The target is a STAS/SEC14 domain-containing protein from an unclassified Aureispira, a marine bacterium; the sequence shown may be only one domain of it.

Target sequence: MYIVERKDYGVKITFAGFIREKEMKAWQLEMVKLLKTLPDKFGMLIDMREMKAIPAESQQILMATQKIFKPHVLRSASITAAAITNMQFKRMGDKTKVNETKIFINALEVPNWEEVGETWIVKGTAPEEEGDA

The site combines helix surfaces (Val32 to Thr37, Ala64 to His72, and Ile121 with Val122), the loop from Leu38 to Phe42, and nearby Tyr9, Leu74 and Arg75. It is a mixed surface: greasy patches from leucine, isoleucine, valine and proline, several positive lysines, and one prominent negative residue, Asp40.

The binder is an antibody Fv, a heavy-chain and a light-chain variable domain, each numbered sequentially from its first residue. The residues discussed lie in its CDRs, the loops that face the target.

Starting design, heavy-chain then light-chain: VH: EVQLQESGPSLVKPSQTLSLTCSVTGDSMEYKAWSWIRKFPGNKLEYMGYINALDITRYHPSLKSRISITRDTSKNQYYLQLNSVTTEDTATYYCARNFTEYWGQGTSVTVSS VL: DIVLTQSPATLSVTPGDSVSLSCRASQSYFYLMHWYQQKSHESPRLLIKYDNTRDSGIPSRFSGSGSGTDFTLSINSVETEDFGMYFCQQSGRSTGTFGGGTKLEIK

The two are predicted to dock like this:
């Protein structure tokens, strides 16, 4: 399932469970309609804590939609409950310009992940190495 | 190496349509936003509008009735059409990638009888 | 619609001086001020994006600050290559809005 919410900073997206091709296409259409009403640039918070592995077809739709949105995304934060946090911080050190505007937050290690993600989106203050709050 | 090059007439008569082309080399047009900006005599800048990868356009409100931005990905080009020009449309016109992040060289257009 | 007011219109300085250029927005939106430099006969160049982030290759003497409606571009120790026009731009709801510019010139 997915939930899309308008926020003062832009958009919050929640993905949960398995999202098959038909449901992912429905999400993509909703995002395209929303893009017409959003500001030219906006922030995105993507909550993936309850997301399961998704099929290749769904992954392709997700990636295509992310590419279309990229020039409009000011900063984004993706929230996980997996070991992706180490990859997140390593990628922030990478030379790629994509990592300048996107971070990953492990919700198991960062209890106030929504506040941290929103601070990144609004202020551009990247989390250091995480310390427990 | 990315290059954006504007081309079109340097002189247009009032009431005519100004048509400009932006040719993009060294990059794909896909998944980006492509803009037109103009600089008036006296160094004032105006953001005219953009087109994105879904052909969604958004235009400056004062231009909305007479501007059109289109693209042709097979030619790696995008276009400005500005209808019913007046001498107040005399400016240097720039194309730009991802709104205003990377600018072309600019082309000077004079609207005069 | 957002109006950006830049001040001063002209700023005359000696190389080595430190200066601040002001940009005031008519409305607050948590959006992000960008700063551009345009030297004579050149296209505008992005200096500062997202209020306070230097674009790639921009010297550290340039910095951006501010929030809400009041934004500042600071240049620590102006160099001779820094003279030219400076524009602020706010990415707004419907299209980016530019300020009227500040001319930085040699005294």
């Amino acid at each position: 399932m997915y939930i899309v919410e308008r926020k003062d900073y832009g958009v919050k997206i929640t993905f949960a469970g398995f999202i098959r091709e038909k449901e992912m296409k429905a999400w993509q259409l909703e995002m395209v309609k929303l893009l017409k009403t959003l500001p030219d640039k906006f922030g995105m918070l993507i909550d993936m804590r309850e997301m399961k592995a998704i099929p290749a077809e769904s992954q392709q739709i997700l990636m295509a939609t992310q590419k279309i949105f990229k020039p409009h995304v000011l900063r984004s934060a993706s929230i996980t409950a997996a070991a992706i946090t180490n990859m997140q911080f390593k990628r922030m050190g990478d030379k790629t310009k994509v990592n300048e505007t996107k971070i990953f937050i492990n919700a198991l290690e960062v209890p106030n992940w929504e506040e941290v993600g929103e601070t990144w989106i609004v202020k551009g203050t990247a989390p250091e190495e995480e310390g427990d709050a | 190496e990315v290059q954006l090059q504007e081309s079109g007439p340097s002189l247009v008569k009032p009431s005519q349509t100004l048509s400009l082309t932006c040719s993009v080399t060294g990059d794909s047009m896909e998944y980006k936003a492509w803009s037109w900006i103009r600089k008036f005599p006296g160094n004032k800048l105006e953001y005219m509008g953009y087109i994105n990868a879904l052909d969604i356009t958004r235009y400056h409100p004062s231009l909305k009735s007479r501007i059109s931005i289109t693209r042709d990905t097979s030619k790696n080009q995008y276009y400005l059409q500005l209808n019913s020009v007046t001498t107040e449309d005399t400016a240097t016109y720039y194309c730009a990638r991802n709104f205003t992040e990377y600018w072309g060289q600019g082309t000077s257009v004079t609207v005069s009888s | 619609d957002i109006v950006l007011t830049q001040s001063p219109a002209t700023l005359s300085v000696t190389p080595g001086d430190s200066v601040s250029l002001s940009c005031r927005a008519s409305q607050s939106y948590f959006y992000l001020m960008h700063w551009y430099q345009q030297k004579s006969h050149e296209s505008p160049r992005l200096l500062i994006k997202y209020d306070n982030t230097r674009d790639s290759g921009i010297p550290s003497r340039f910095s951006g600050s501010g929030s809400g409606t009041d934004f500042t571009l600071s240049i620590n120790s102006v160099e001779t290559e820094d003279f030219g026009m400076y524009f602020c731009q706010q990415s707004g709801r419907s299209t980016g809005t530019f300020g009227g510019g500040t001319k930085l010139e040699i005294k």

In this design, heavy-chain Tyr50 and Arg58 both engage the target's Asp40, while light-chain Phe30 and Tyr31 cover the loops beside it. All structures here are modelled, and every verdict on binding is computed from the predicted interface, not measured. Each step changes the best design so far, called the template.

Step 1. Claim: the light-chain serine 91 to threonine variant is a better binder than the template. Agree or disagree? Ser91 sits in the third light-chain CDR and only grazes the target's Lys41.

Result: Disagree; it is predicted to bind worse, so the template stays. Thr91 makes the same faint contact, but neighbouring light-chain Arg93 loses its hold on the target's Pro39. Perhaps the extra methyl group crowds the loop.

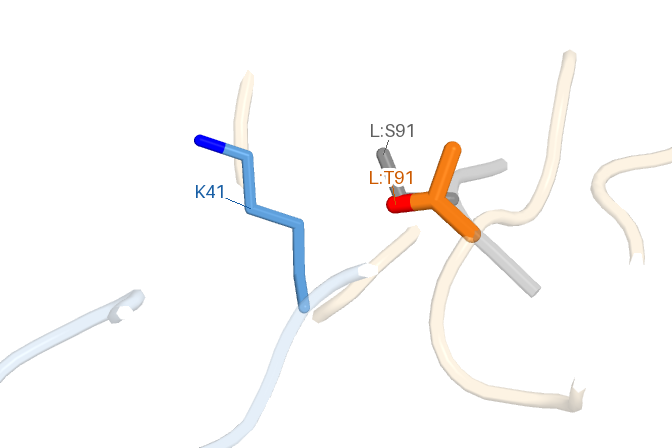
Light-chain serine 91 to threonine near the target's Lys41, with the old side chain gray, the new one orange and the target's residue blue. Here and below, any dashes link polar atoms that lie close in one sampled model; the text follows the consensus of the predictions, so the two can differ.

Step 2. Is the variant with light-chain tyrosine 29 to isoleucine and tyrosine 31 to isoleucine a stronger or weaker binder than the template? Both residues are in the first light-chain CDR. Tyr29 has no steady contact; Tyr31 rests against the target's Pro39 and Lys41, and its side chain hydrogen-bonds to the backbone of Lys41.

Result: Much weaker, by prediction, and the template is kept. The model cannot place either isoleucine reliably. A likely factor is that isoleucine's side chain cannot hydrogen-bond as Tyr31's does, though the two changes are not separated.

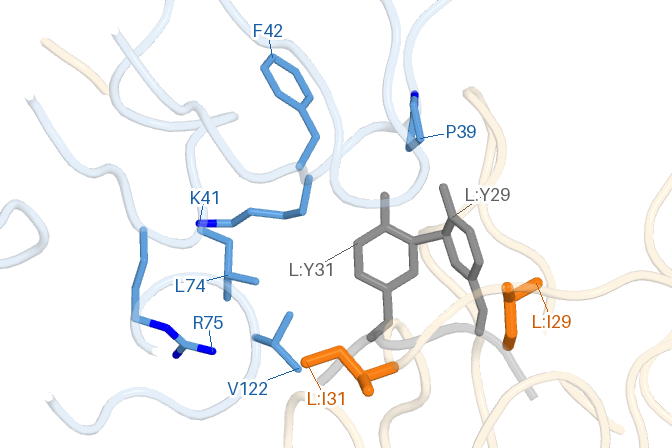
Light-chain tyrosine 29 to isoleucine and tyrosine 31 to isoleucine, with the target's Pro39, Lys41 and Leu74 among the residues drawn.

Step 3. Suppose light-chain phenylalanine 30 to tyrosine were introduced into the template. What would happen to its binding? Phe30, in the first light-chain CDR, lies against the target's Tyr9, Leu74 and Val122.

Result: Probably little change at all, so the template remains. Tyr30 keeps only Val122, while light-chain Tyr50 picks up the target's Thr101. Both residues are aromatic, which may be why the swap is tolerated.

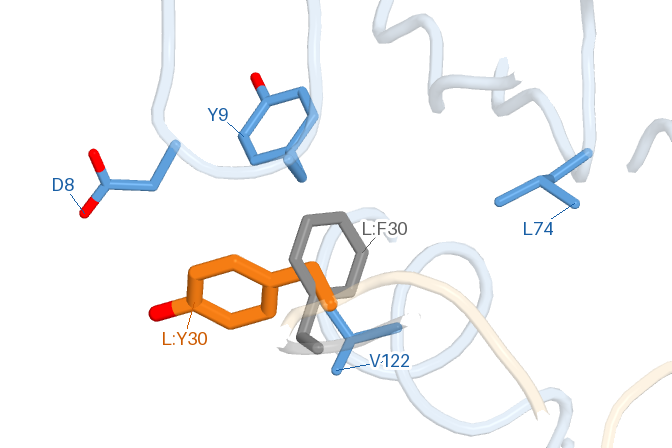
Light-chain phenylalanine 30 to tyrosine, near the target's Tyr9, Leu74 and Val122.

Step 4. Can I order light-chain glycine 96 to arginine without worrying about losing binding? Gly96, in the third light-chain CDR, has no side chain and just brushes the target's Asp40.

Result: No, binding likely drops, and the template does not move. The position of Arg96 is uncertain, so the contacts explain little. Repulsion from the target's positive Lys41 is one possibility.

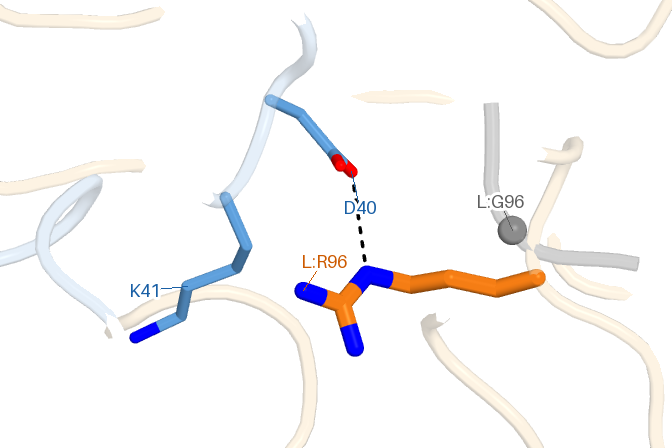
Light-chain glycine 96 to arginine, near the target's Asp40 and Lys41.

Step 5. Tag the variant carrying heavy-chain tyrosine 31 to aspartate and light-chain tyrosine 29 to arginine with one of: better, worse, tie. Heavy-chain Tyr31, in the first CDR, covers the target's Lys67 and Ile68. Light-chain Tyr29 has no steady contact.

Result: Tie, by prediction; the template carries on. Asp31 now touches the target's Lys67 and Lys70 and forms a salt bridge with Lys70, while Arg29 still reaches nothing steadily. The new charge attraction may make up for the lost aromatic ring.

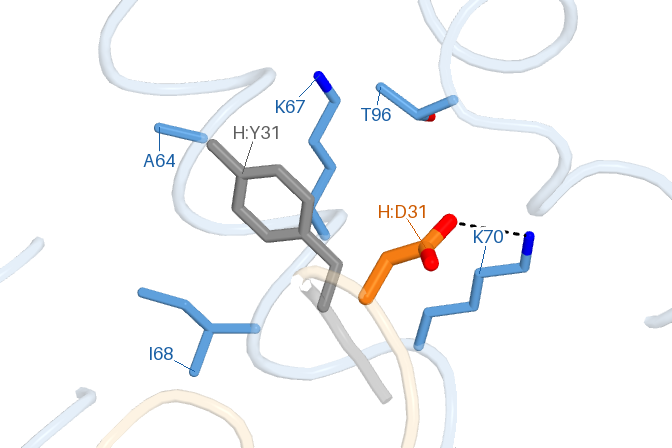
Heavy-chain tyrosine 31 to aspartate, near the target's Lys67, Ile68 and Lys70.

Step 6. Might the variant with light-chain tyrosine 31 to arginine and glycine 92 to arginine be expected to bind the target more poorly? Tyr31 has the Pro39 and Lys41 contacts described in step 2. Gly92, in the third light-chain CDR, skims the target's Pro39 and Asp40.

Result: No; binding should be similar, and the template stands. Arg31 turns to the target's Lys123, where its side chain hydrogen-bonds to the backbone. Arg92 touches no more than glycine did. Arginine's ability to hydrogen-bond may offset the loss of tyrosine's contacts.

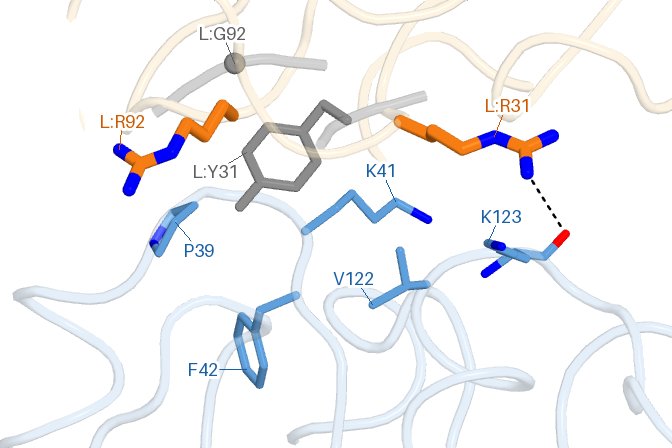
Light-chain tyrosine 31 to arginine and glycine 92 to arginine, with the target's Pro39, Lys41 and Lys123 among the residues drawn.

Step 7. Claim: the heavy-chain alanine 33 to leucine variant is a better binder than the template. Agree or disagree? Ala33, in the first heavy-chain CDR, is small and scarcely reaches the target's Pro71.

Result: Agree, it is predicted to bind better, and it becomes the new template. Leu33 lies firmly against the target's Pro71 and His72. The larger greasy side chain probably buries more surface there.

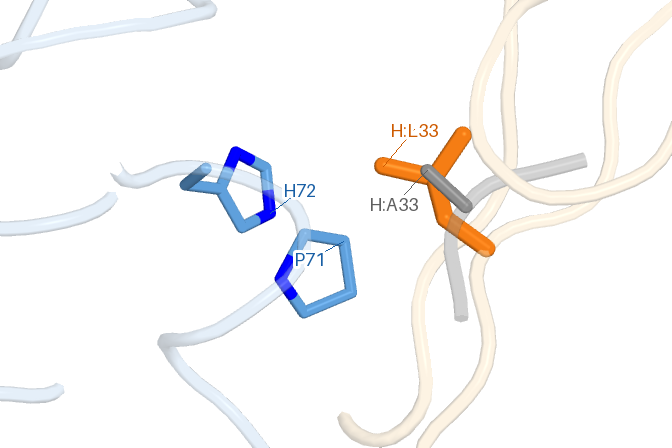
Heavy-chain alanine 33 to leucine, near the target's Pro71 and His72.

Step 8. Is the variant with light-chain phenylalanine 30 to isoleucine and arginine 93 to glutamate a stronger or weaker binder than the template? Phe30 now touches the target's Tyr9, Phe42, Leu74 and Val122. Arg93, in the third light-chain CDR, sits against Pro39.

Result: Weaker, by prediction, so the template from step 7 is retained. Ile30 keeps only Val122, and Glu93 merely brushes the target's Asp40. Two negative charges meeting there may hurt, but the loss cannot be assigned to either change.

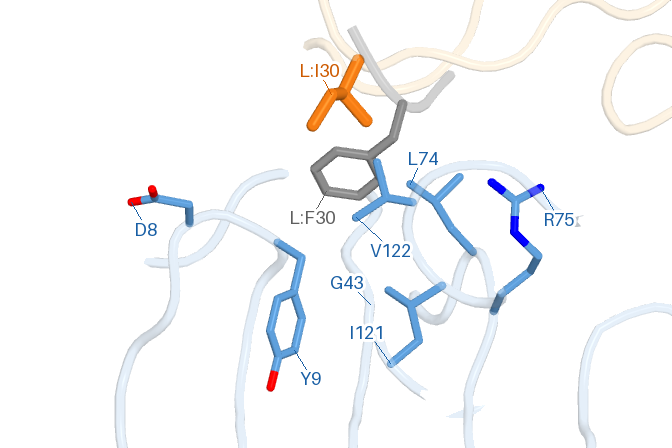
Light-chain phenylalanine 30 to isoleucine, with the target's Tyr9, Leu74 and Val122 among the residues drawn.

Step 9. Suppose heavy-chain tyrosine 50 to threonine and light-chain serine 94 to asparagine were introduced into the template. What would happen to its binding? Heavy-chain Tyr50, in the second CDR, hydrogen-bonds to the target's Asp40 and lies against both Asp40 and His72. Light-chain Ser94, in the third CDR, lightly touches Asp40.

Result: It would probably weaken a great deal, and the template is unchanged. Neither new residue is placed with confidence. Threonine is much smaller than tyrosine and has no ring, a plausible cause, though the asparagine may contribute.

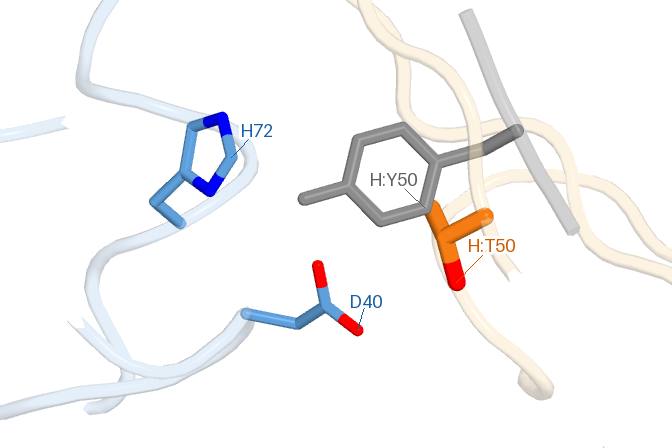
Heavy-chain tyrosine 50 to threonine, near the target's Asp40 and His72.

Step 10. Can I order heavy-chain lysine 32 to aspartate with isoleucine 56 to leucine without worrying about losing binding? Lys32, in the first heavy-chain CDR, has no steady contact. Ile56, in the second, rests on the target's Leu35 and Lys36.

Result: Yes, binding should improve, and this pair joins the template. The contacts do not explain it: Asp32 still touches nothing steadily, and Leu56 keeps Lys36 but not Leu35. Swapping a positive charge for a negative one near a lysine-rich surface may help from a distance.

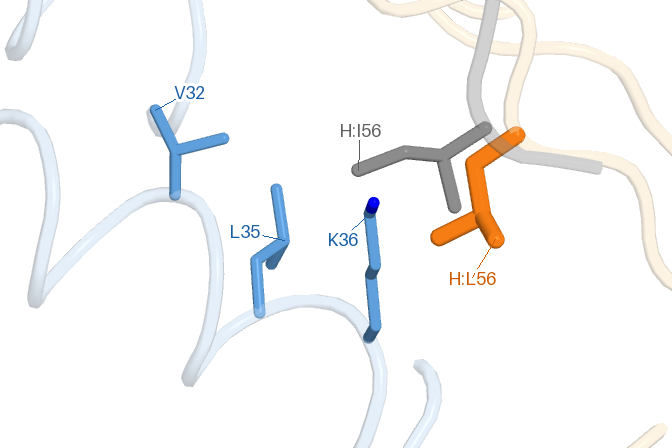
Heavy-chain isoleucine 56 to leucine, near the target's Val32, Leu35 and Lys36.

Step 11. Tag the variant carrying heavy-chain leucine 54 to isoleucine and light-chain leucine 32 to aspartate with one of: better, worse, tie. Heavy-chain Leu54, in the second CDR, touches the target's Val32 and Ile68. Light-chain Leu32, in the first, leans on Leu74.

Result: Better, by prediction, and both changes enter the template. Ile54 now also reaches Leu35 and Lys36. Light-chain Asp32 keeps Leu74 and adds a salt bridge with the target's Arg75, an attraction of opposite charges that leucine cannot offer. How much each change contributes is unknown.

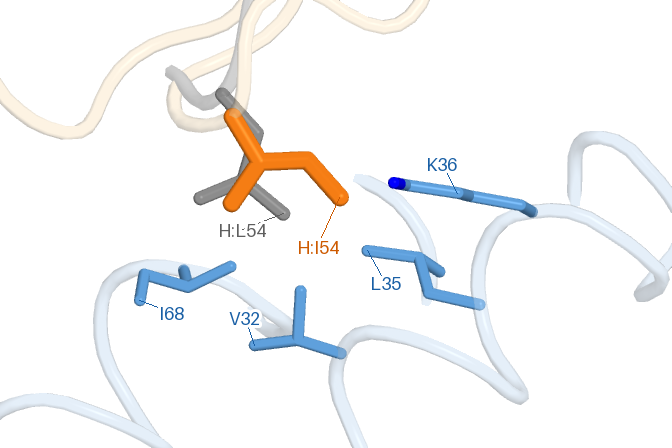
Heavy-chain leucine 54 to isoleucine, near the target's Val32, Leu35, Lys36 and Ile68.

Step 12. Might the variant with heavy-chain asparagine 98 to threonine and light-chain glycine 96 to tyrosine be expected to bind the target more poorly? Heavy-chain Asn98, in the third CDR, sits against the target's Pro71. Light-chain Gly96 has no steady contact in this template.

Result: Yes, much poorer binding is expected, and the template holds. Light-chain Tyr96 gains contact with the target's Asp40 and Lys41, but Thr98 loses Pro71, and heavy-chain Phe99 lets go of Asp40 and Pro71. Threonine's smaller size may be to blame, but this pair alone cannot show it.

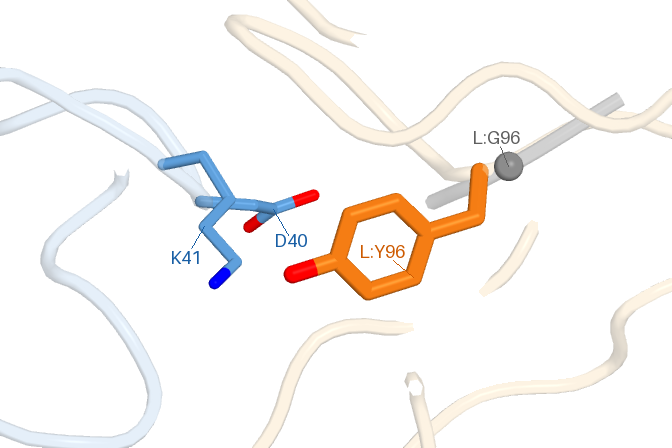
Light-chain glycine 96 to tyrosine, near the target's Asp40 and Lys41.

Step 13. Claim: the heavy-chain tyrosine 31 to phenylalanine variant is a better binder than the template. Agree or disagree? Tyr31 still covers the target's Lys67 and Ile68.

Result: Disagree; it is predicted to be about equal, so the template stays in place. Phe31 keeps both contacts. The two side chains differ only by a hydroxyl group, which seems to matter little here.

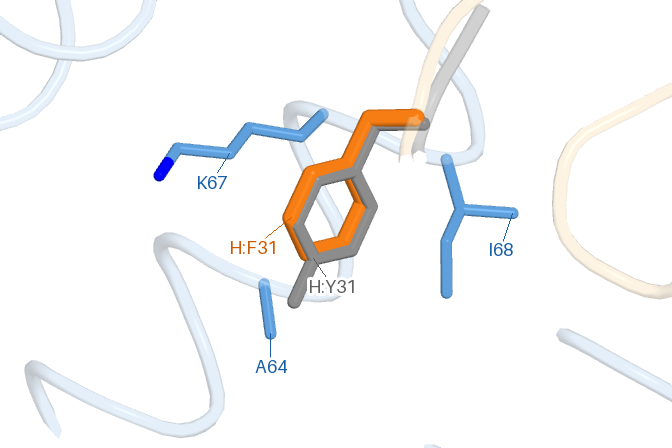
Heavy-chain tyrosine 31 to phenylalanine, near the target's Ala64, Lys67 and Ile68.

Step 14. Is the light-chain glycine 96 to tyrosine variant, now on its own, a stronger or weaker binder than the template? Gly96 has no steady contact.

Result: Neither, about on par with it by prediction; the template is kept. Tyr96 finds no steady contact either, though light-chain Thr95 loses its backbone hydrogen bond to the target's Asp40. Since tyrosine alone costs little, suspicion for the large loss in step 12 shifts to heavy-chain threonine 98.

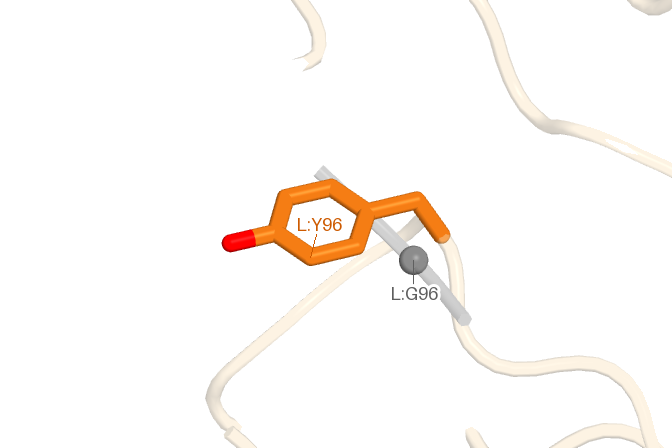
Light-chain glycine 96 to tyrosine, with no target residue close enough to be drawn.

Step 15. Suppose heavy-chain leucine 56 to isoleucine and light-chain glycine 96 to tyrosine were introduced into the template. What would happen to its binding? Heavy-chain Leu56 rests on the target's Lys36; light-chain Gly96 touches nothing steadily.

Result: It would probably weaken, and the template is not replaced. Ile56 regains Leu35 alongside Lys36, and Tyr96 meets Lys41, yet heavy-chain Ile54 loses both Leu35 and Lys36. Tyrosine 96 alone is about neutral, so isoleucine 56 is the likelier cause, perhaps by competing with Ile54 for the same surface.

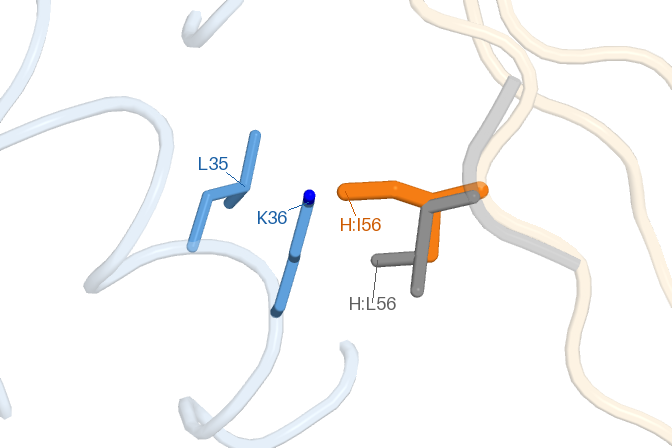
Heavy-chain leucine 56 to isoleucine, near the target's Leu35 and Lys36.

Step 16. Can I order light-chain phenylalanine 30 to tyrosine, this time in the newer template, without worrying about losing binding? Phe30 touches the target's Tyr9, Leu74 and Val122.

Result: Yes, binding should hold steady, but with no gain the template remains. Tyr30 again keeps only Val122. As in step 3, retaining an aromatic ring may be enough.

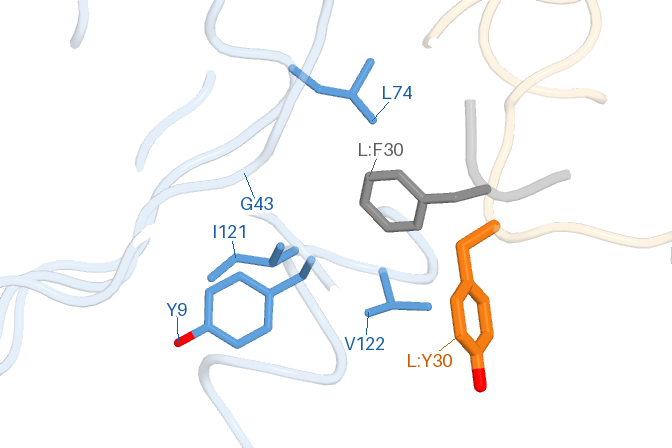
Light-chain phenylalanine 30 to tyrosine, with the target's Tyr9, Leu74 and Val122 among the residues drawn.

The best design is therefore the template from step 11. It carries heavy-chain aspartate 32, leucine 33, isoleucine 54 and leucine 56, plus light-chain aspartate 32, and is predicted to bind far better than the start.

Final design, heavy-chain then light-chain: VH: EVQLQESGPSLVKPSQTLSLTCSVTGDSMEYDLWSWIRKFPGNKLEYMGYINAIDLTRYHPSLKSRISITRDTSKNQYYLQLNSVTTEDTATYYCARNFTEYWGQGTSVTVSS VL: DIVLTQSPATLSVTPGDSVSLSCRASQSYFYDMHWYQQKSHESPRLLIKYDNTRDSGIPSRFSGSGSGTDFTLSINSVETEDFGMYFCQQSGRSTGTFGGGTKLEIK

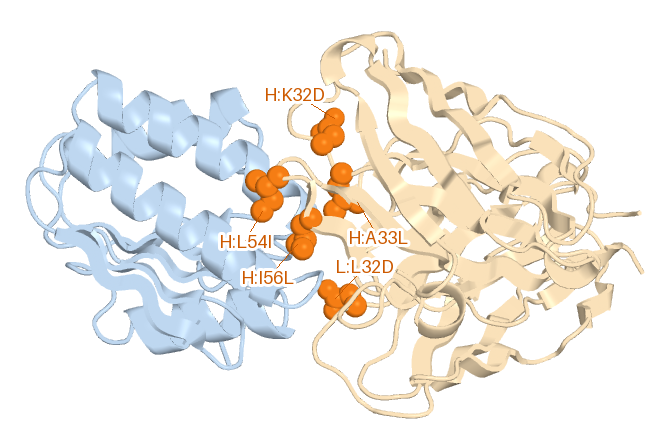
The whole final complex, with the target pale blue, the binder pale orange and the side chains that differ from the start as orange spheres.

What does this target want from a binder? On the heavy chain, the predictions favor a greasy side chain at 33 against Pro71 and His72; leucine there is the clearest single gain. They favor isoleucine at 54 with leucine at 56 over the helix around Leu35, though both arrived with partners. Tyrosine 50, which meets Asp40, and asparagine 98, which meets Pro71, look worth keeping; threonine appears in a large loss at each, never tested alone. Position 31 is more forgiving: tyrosine and phenylalanine are level, and so is aspartate in a paired test.

On the light chain, position 30 suits an aromatic ring, and position 31 a side chain that can hydrogen-bond. Aspartate at 32 is promising because it can pair with Arg75. Avoid arginine at 96, where glycine and tyrosine are about equal, and avoid even the small addition of threonine at 91. Glutamate at 93, close to Asp40, is a doubtful choice, though it was tried only alongside another change.